User: What is the target, and where is its site?

Advisor: It is a toxin from Sphingomonadaceae, or possibly one domain of it. The site lies mostly on helices, with a short stretch of strand, and mixes hydrophobic and charged side chains.

User: The binder is a nanobody, and both chains are numbered sequentially, without an antibody scheme.

Target: MPKIRLTVAARQDLIAIQDHGLEYFGLEAVRVHMQGFERIFALLRTHPAAGEARPDYGDGIRAFSHRPHRVLYHVGEQTILILRILHSAMDAPSALGRRP

Starting nanobody: QLQLVESGGGLVQAGGSLRLSCTASGFSYYMGWFRQGPGKEREFVASINGLDGSTYYADSVKGRFTISRDNAKNTLYLQMNSLKSEDTAVYYCATSDLLLRLRYLDEDNLYWGKGTRVTVSS

Predicted complex (target, then binder):
């Protein structure tokens, strides 16, 4: 079973989501939302292809929704690499540094 | 700056007990213990959710080890009973500033203490 690995950017995305949630929605709401990410990570370890293929975001990139966010990831041989965790309104190609 | 300081390691005979402590300099959502035996990769031992007290254990230690936290002292404990020679390792305290369980995070996403050595003699 592959391991979940967060890029530096994905870790910073989660910190920002967590901090925003604590400020505006309170600890219990944030805890529930973060548990949703945990369930998604567990799912991706057992079903790496569960997310939607998004070749428009880049080769090998998949997306899995956790409203209002989406998890952008790549399936490696021994890892599930979480690239970014973005609000659904954000432009994924720009956030991934692929659009001029 | 987050600092983690472990203590309580030592030499103990098989079947004996030890209690490890870890004092953190800041708040943490999840705190836990990992260990690294001679010539082995570091492995998860136990963790506790600091908010609701939920605990998680590796199968190899269930029923023998108990993790607990003293919130007033910002201190994490690992009570190790019925120790076996295979429990010989350097035990590390670890934490994350994310509300995610430690076993889902790779080592590069955790903060680590310096470790405390436990030797179980036969």
């Amino acid at each position: 079973m592959p391991k979940i690995r967060l890029t530096v950017a994905a870790r910073q995305d989660l910190i920002a989501i967590q901090d925003h949630g604590l400020e505006y929605f309170g600890l219990e709401a944030v805890r529930v939302h973060m548990q949703g990410f945990e369930r998604i990570f567990a799912l991706l370890r057992t079903h790496p292809a569960a997310g939607e293929a998004r070749p428009d975001y880049g080769d090998g990139i998949r997306a899995f929704s956790h409203r209002p966010h989406r998890v952008l990831y790549h399936v490696g041989e021994q890892t599930i690499l979480i690239l970014r965790i973005l609000h659904s309104a954000m432009d994924a190609p720009s956030a991934l540094g692929r659009r001029p | 700056q987050l600092q983690l300081v472990e203590s309580g390691g030592g030499l103990v005979q098989a079947g004996g007990s030890l209690r490890l402590s870890c004092t953190a300099s800041g708040f943490s959502y999840y705190m836990g213990w990992f260990r690294q035996g001679p010539g082995k990769e570091r492995e998860f031992v136990a963790s506790i959710n600091g908010l609701d007290g939920s605990t998680y254990y590796a199968d190899s230690v269930k029923g023998r080890f108990t993790i607990s936290r003293d919130n007033a002292k910002n201190t994490l404990y690992l009570q190790m009973n019925s120790l076996k020679s295979e429990d010989t390792a350097v035990y590390y305290c670890a934490t994350s500033d994310l509300l995610l369980r430690l076993r889902y995070l790779d080592e590069d996403n955790l903060y680590w203490g310096k470790g405390t050595r436990v030797t179980v003699s036969s």

How are edits judged?

Advisor: Each round edits the running best and is compared with it. All structures and outcomes here are computed predictions, not measurements.

User: What does L51I do?

Advisor: It is predicted to be neutral. Leucine and isoleucine, hydrophobic isomers, both rest against the target's L27. The start remains the running best.

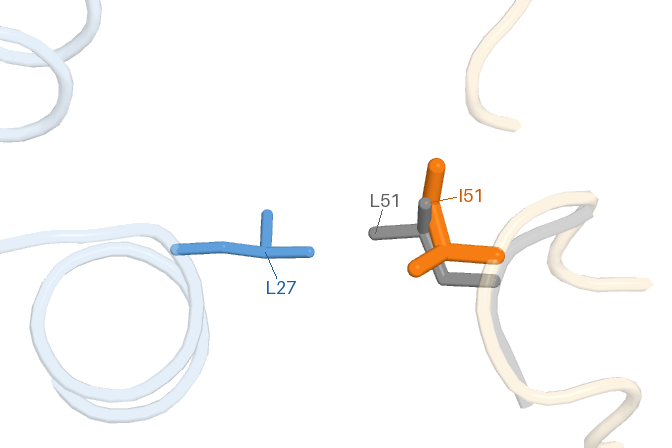
L51I beside target L27, with the old side chain gray, the new one orange and the target's residues blue. Only one of the repeated predictions is pictured each time, with dashes for its possible hydrogen bonds; the text goes by what most predictions agree on, which may be fewer bonds.

User: And R103I?

Advisor: This edit is predicted to be beneficial and is carried forward. Neither side chain keeps a steady hold on the target. Elsewhere, binder D52 gains packing against target R31, while binder L99 and N109 lose theirs against target Q18 and L6, respectively. These contacts do not explain the gain.

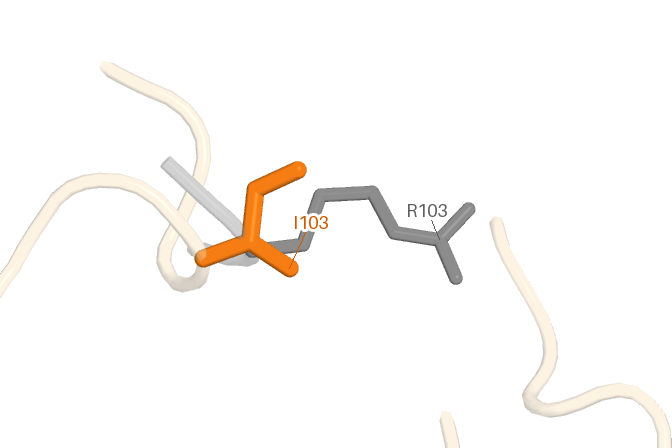
R103I, with no target residue near enough to draw.

User: What about L51I on this new background?

Advisor: Here it is predicted to be deleterious, so L51 stays. Either residue meets the target's L27, which binder Y29 now also touches, but binder D52 stops packing against target R31. The cost may come through that neighbor.

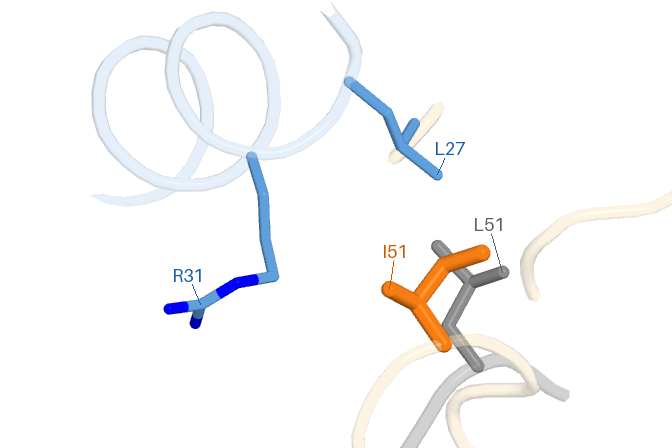
L51I with target L27 and R31.

User: How does N109D fare?

Advisor: It is predicted to be beneficial and joins the running best. Asparagine hydrogen-bonds to the target's R11 and lies against it; aspartate stays close and forms a salt bridge instead. Adding a complementary charge at nearly the same size plausibly helps, although packing also changes elsewhere, with binder L98 reaching target Q18.

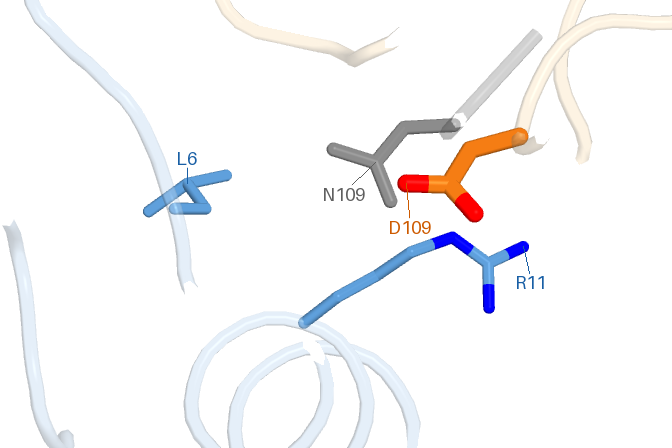
N109D with target L6 and R11.

User: What happens with Y104D?

Advisor: The prediction is strongly deleterious, and the edit is dropped. Tyrosine spans the target's strand residue I4 and helical residues E38 and F41. With aspartate, the binder cannot be placed reliably. A small acid probably covers that surface poorly and may be repelled by target E38.

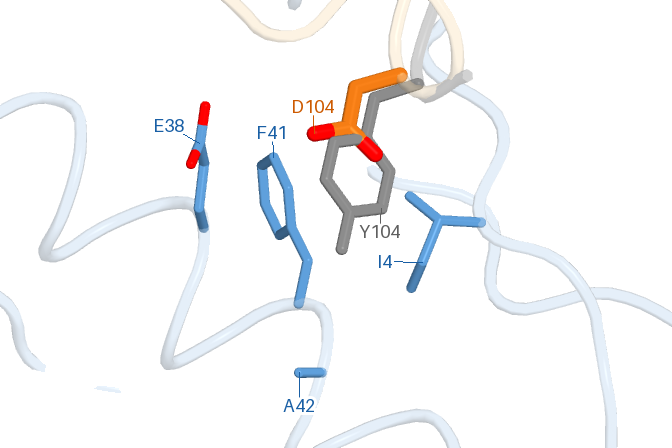
Y104D laid onto the earlier design's pose, with target I4, E38, F41 and A42.

User: And R101N?

Advisor: Predicted to be beneficial, it becomes part of the running best. Asparagine keeps the backbone hydrogen bond to the target's E38 and gives up arginine's packing there. The long side chain seems dispensable, though the contacts leave the improvement unexplained.

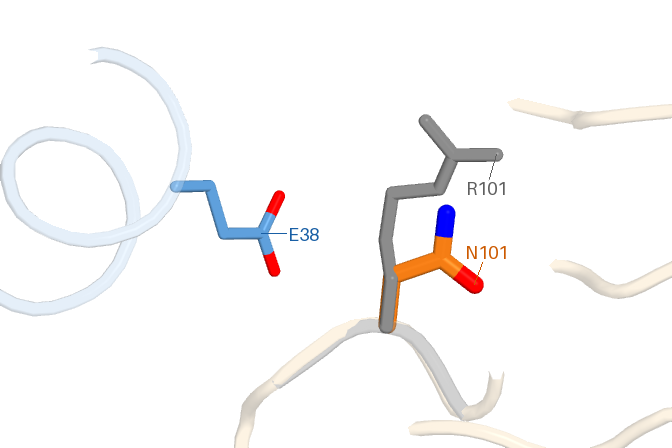
R101N with target E38.

User: What about N101P at the same position?

Advisor: That is predicted to be strongly deleterious, so N101 stays. Proline touches the target's E38, but the backbone hydrogen bond disappears. Proline has no amide hydrogen and restricts the backbone, either of which could break a bond that arginine and asparagine both support.

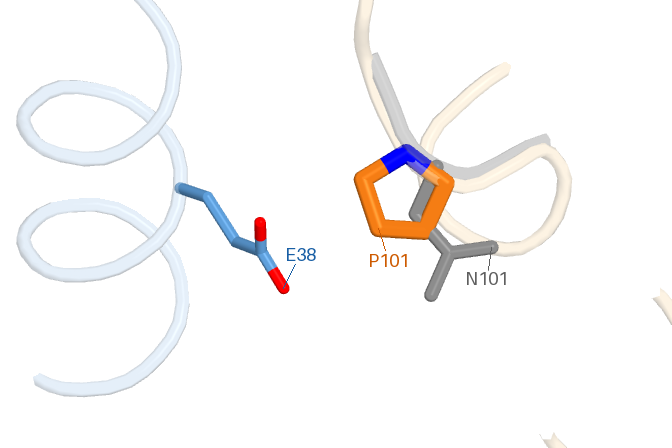
N101P with target E38.

User: How does L51W+D52W do?

Advisor: The pair is predicted to be strongly deleterious and is discarded. Binder W51 meets target L27 and R31, as leucine does. Binder D52's salt bridge to target R31 and hydrogen bond to target Q35 give way to simple packing on both. Lost polar pairing is a plausible cause, but so is bulk at either position.

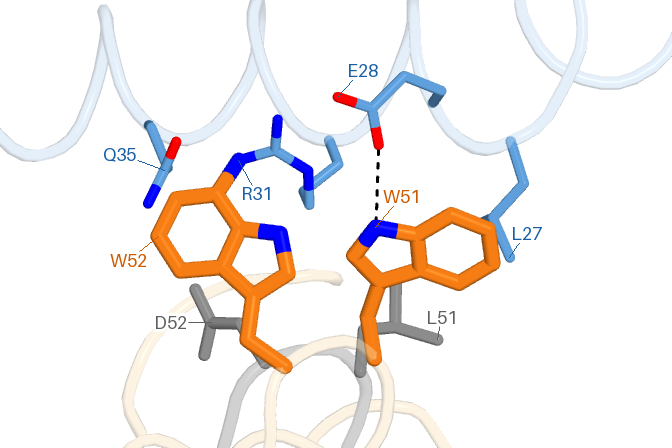
L51W+D52W with target L27, E28, R31 and Q35.

User: What does L98V do?

Advisor: It is predicted to be highly deleterious, and leucine is retained. Leucine lies across the target's helical L14, I15 and Q18, whereas valine touches target R11 and I15. The shorter, beta-branched side chain apparently cannot span the same patch.

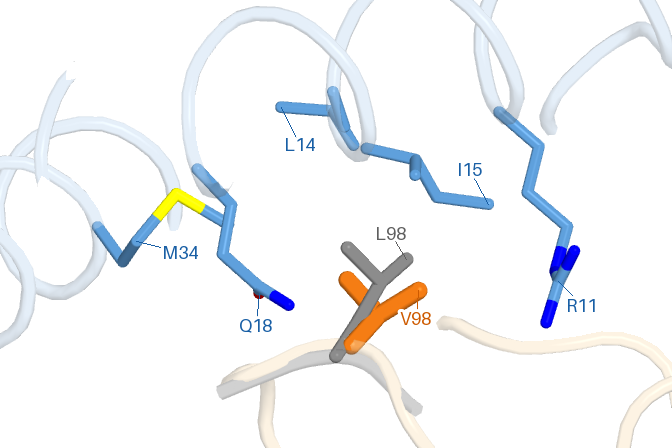
L98V with target R11, L14, I15, Q18 and M34.

User: And Y30G?

Advisor: This round is predicted to be deleterious, so Y30 remains. Tyrosine only grazes the target's E38, and glycine makes no lasting contact. Among other shifts, binder Y29 leaves target L27. The ring may support the binder's loops, or glycine may make them too flexible.

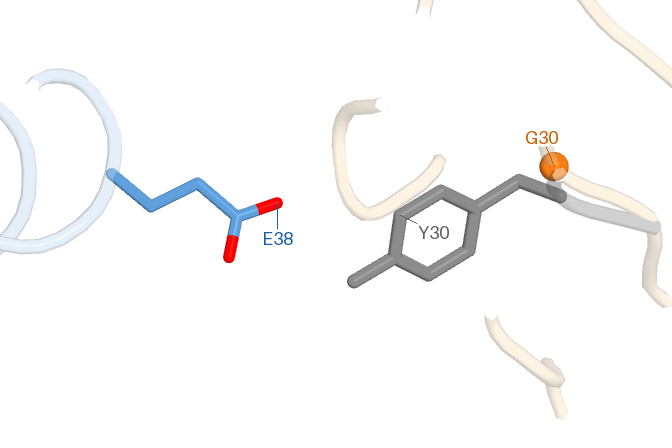
Y30G with target E38.

User: What comes of L100T?

Advisor: A strongly deleterious effect is predicted, leaving the running best unchanged. Leucine sits against the target's M34, E38 and F41, along one helix face. Threonine merely brushes target L14, M34 and E38, and is probably too short and polar to fill that space.

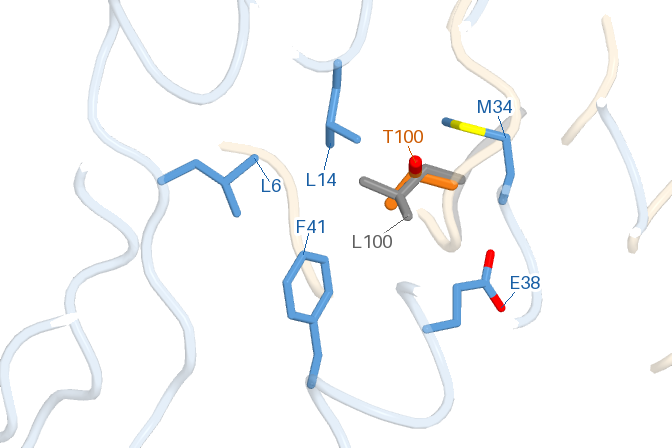
L100T with target L6, L14, M34, E38 and F41.

User: How about L98Y+D106G?

Advisor: Together they are predicted to be strongly deleterious, and neither is kept. Tyrosine retains the target's I15 and Q18 but misses L14. Glycine gives up binder D106's salt bridge to target R5 and only skims target R11. Binder L100 also loses target F41. Either edit could be responsible.

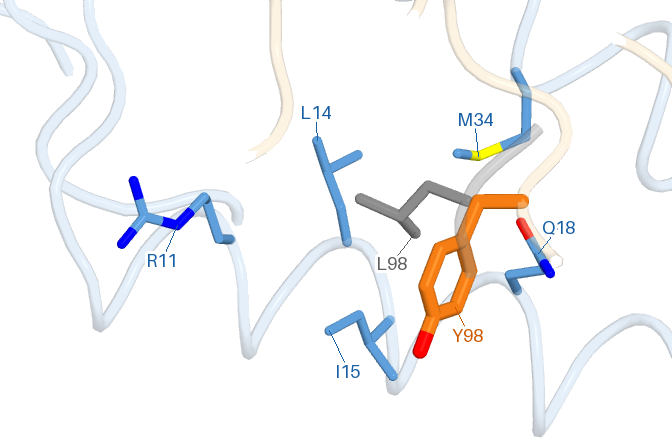
L98Y with target R11, L14, I15, Q18 and M34.

User: And L99P?

Advisor: It is predicted to be severely deleterious and is set aside. Leucine makes a backbone hydrogen bond to the target's Q18 and leans on its R31. Proline instead meets target L14 and M34 in a shifted pose, and binder D97 also loses its backbone bond to target Q18. Proline likely distorts this stretch of CDR3, the third binding loop.

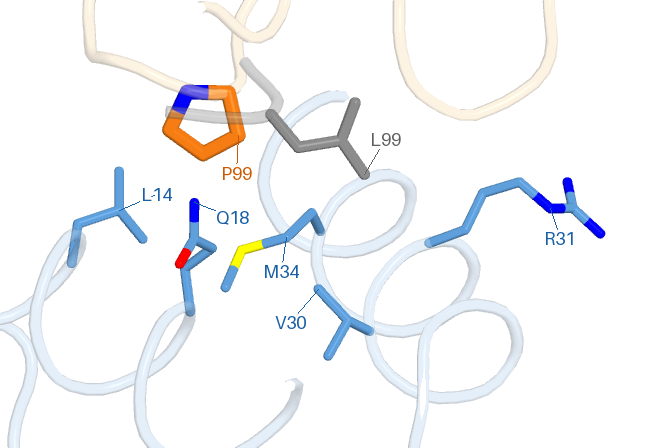
L99P with target L14, Q18, V30, R31 and M34.

User: What does S28T+L51I do?

Advisor: The combination is predicted to be beneficial, and both edits enter the running best. Binder position 28 has no stable target contact before or after, position 51 keeps target L27 and R31, and binder Y29 loses target L27. None of this explains the gain. L51I alone gives no benefit on earlier backgrounds and S28T is never isolated, so neither can take the credit.

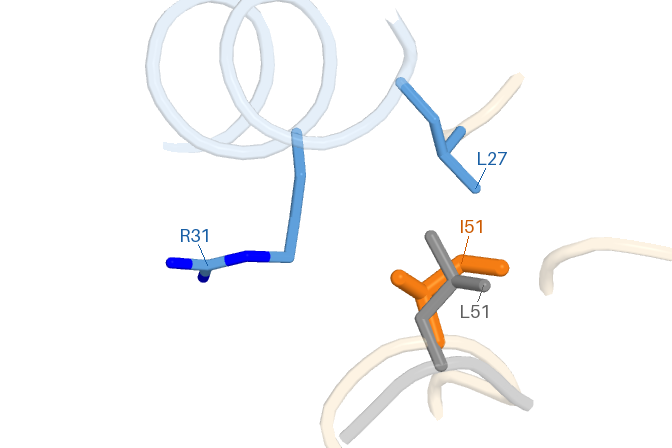
L51I with target L27 and R31.

User: How does L98W fare?

Advisor: Tryptophan is predicted to be strongly deleterious, so L98 stays. Of leucine's target partners L14, I15 and Q18, it keeps only I15, and binder I51 loses target L27. The large ring probably fits this patch poorly.

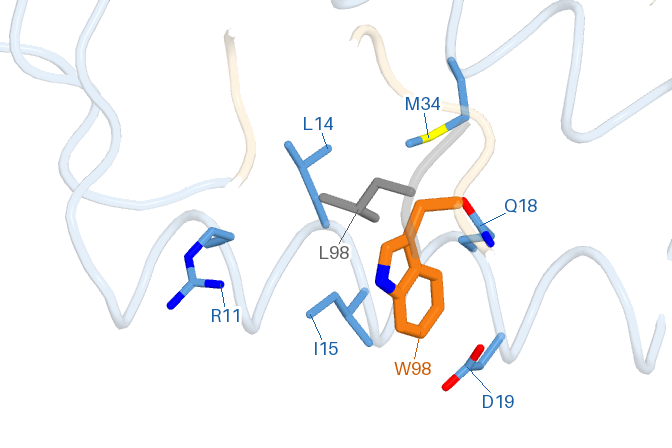
L98W with target R11, L14, I15, Q18, D19 and M34.

User: What about Y104D on the current background?

Advisor: It is predicted to be deleterious, less severely than before, and is not kept. Aspartate retains the target's F41 and forms a salt bridge with its R45, but loses tyrosine's contacts with target I4 and E38. Binder L100 also leaves target F41. The charge pair apparently cannot replace the ring's coverage.

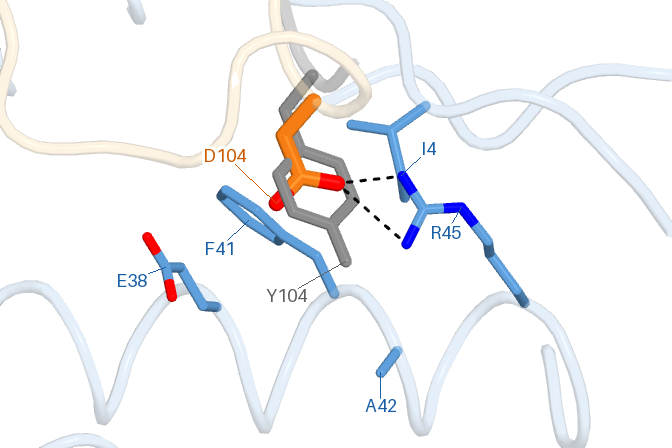
Y104D with target I4, E38, F41, A42 and R45.

User: And L99E+L100H?

Advisor: This pair is predicted to be strongly deleterious and is dropped. Binder L99 bonds through the backbone to target Q18 and covers target V30 and R31, while binder L100 covers target M34, E38 and F41. The variant has no dependable placement. Burying polar groups there is probably costly, though the two effects cannot be separated.

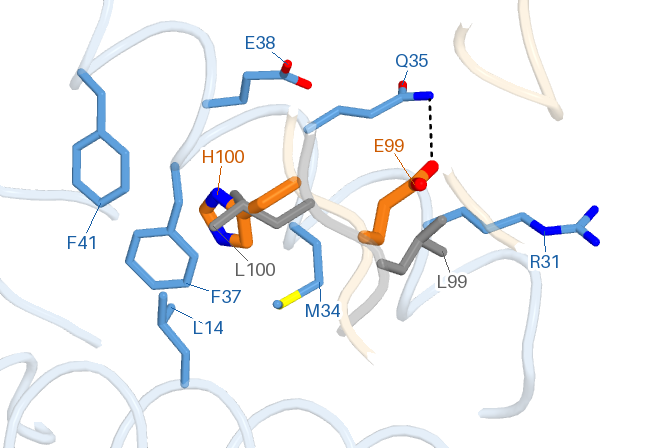
L99E+L100H with target L14, R31, M34, Q35, F37, E38 and F41.

User: What does I51T do?

Advisor: The prediction is neutral, and the running best keeps I51. Threonine holds the target's L27 but loses its R31, while binder D52 gains a hydrogen bond to target Q35. These changes may offset each other.

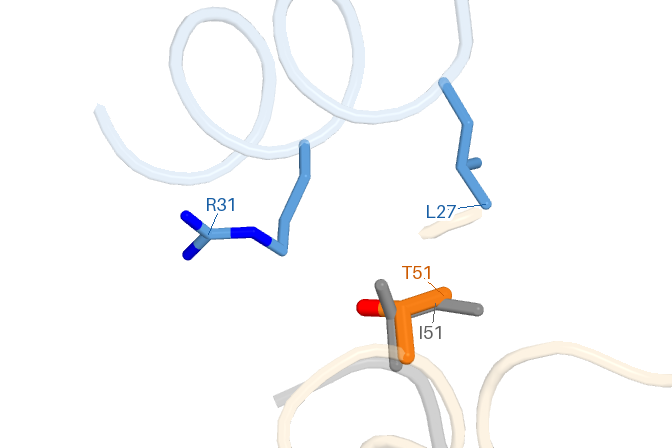
I51T with target L27 and R31.

User: And L98A?

Advisor: It is predicted to be strongly deleterious, so leucine remains. Leucine covers the target's L14, I15 and Q18, whereas alanine yields no reliable pose. A methyl group is presumably too small to anchor the loop there.

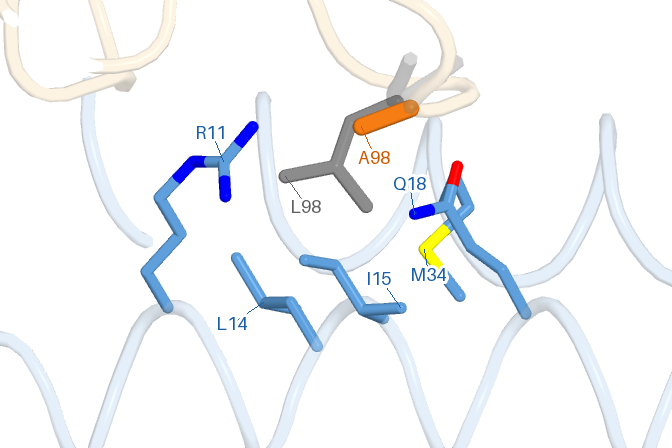
L98A with target R11, L14, I15, Q18 and M34.

User: Which design is best overall?

Advisor: The one carrying S28T+L51I+R101N+R103I+N109D, which ranks far above the start and has a confidently predicted interface.

Its sequence: QLQLVESGGGLVQAGGSLRLSCTASGFTYYMGWFRQGPGKEREFVASINGIDGSTYYADSVKGRFTISRDNAKNTLYLQMNSLKSEDTAVYYCATSDLLLNLIYLDEDDLYWGKGTRVTVSS

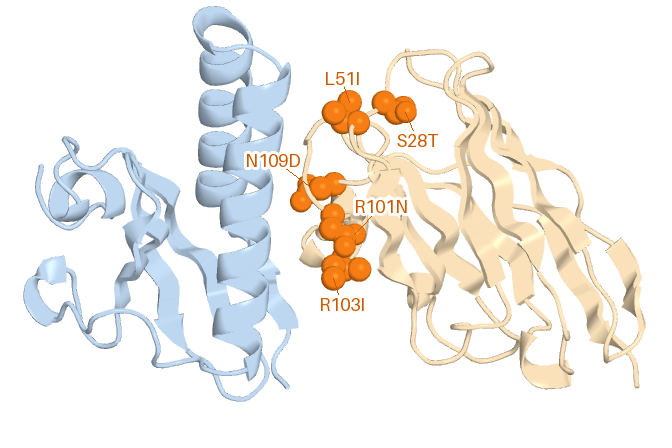
The whole final complex, target pale blue and binder pale orange, with side chains that differ from the start as orange spheres.

User: What does this target want from a binder?

Advisor: The predictions favor a hydrophobic center supplied by CDR3. At binder position 98, leucine fits target L14, I15 and Q18 better than alanine, valine or tryptophan. Binder L99 covers target V30 and R31, binder L100 covers target M34, E38 and F41, and the ring of binder Y104 stretches from that helix to target I4.

Around this center, they favor acids: binder D97 and D109 facing target R11, and binder D52 facing target R31, though only D109 is isolated by an edit. Backbone hydrogen bonds link binder D97 and L99 to target Q18, and binder N101 to target E38. Binder Y30, which hydrogen-bonds to target E38 in the final model, is preferred to glycine. Binder I103 is favored for unclear reasons, and position 51 accepts several modest side chains, depending on background.

The predictions argue against proline at binder positions 99 and 101, resizing L98, small polar replacements for L100 or Y104, and paired tryptophans at 51 and 52.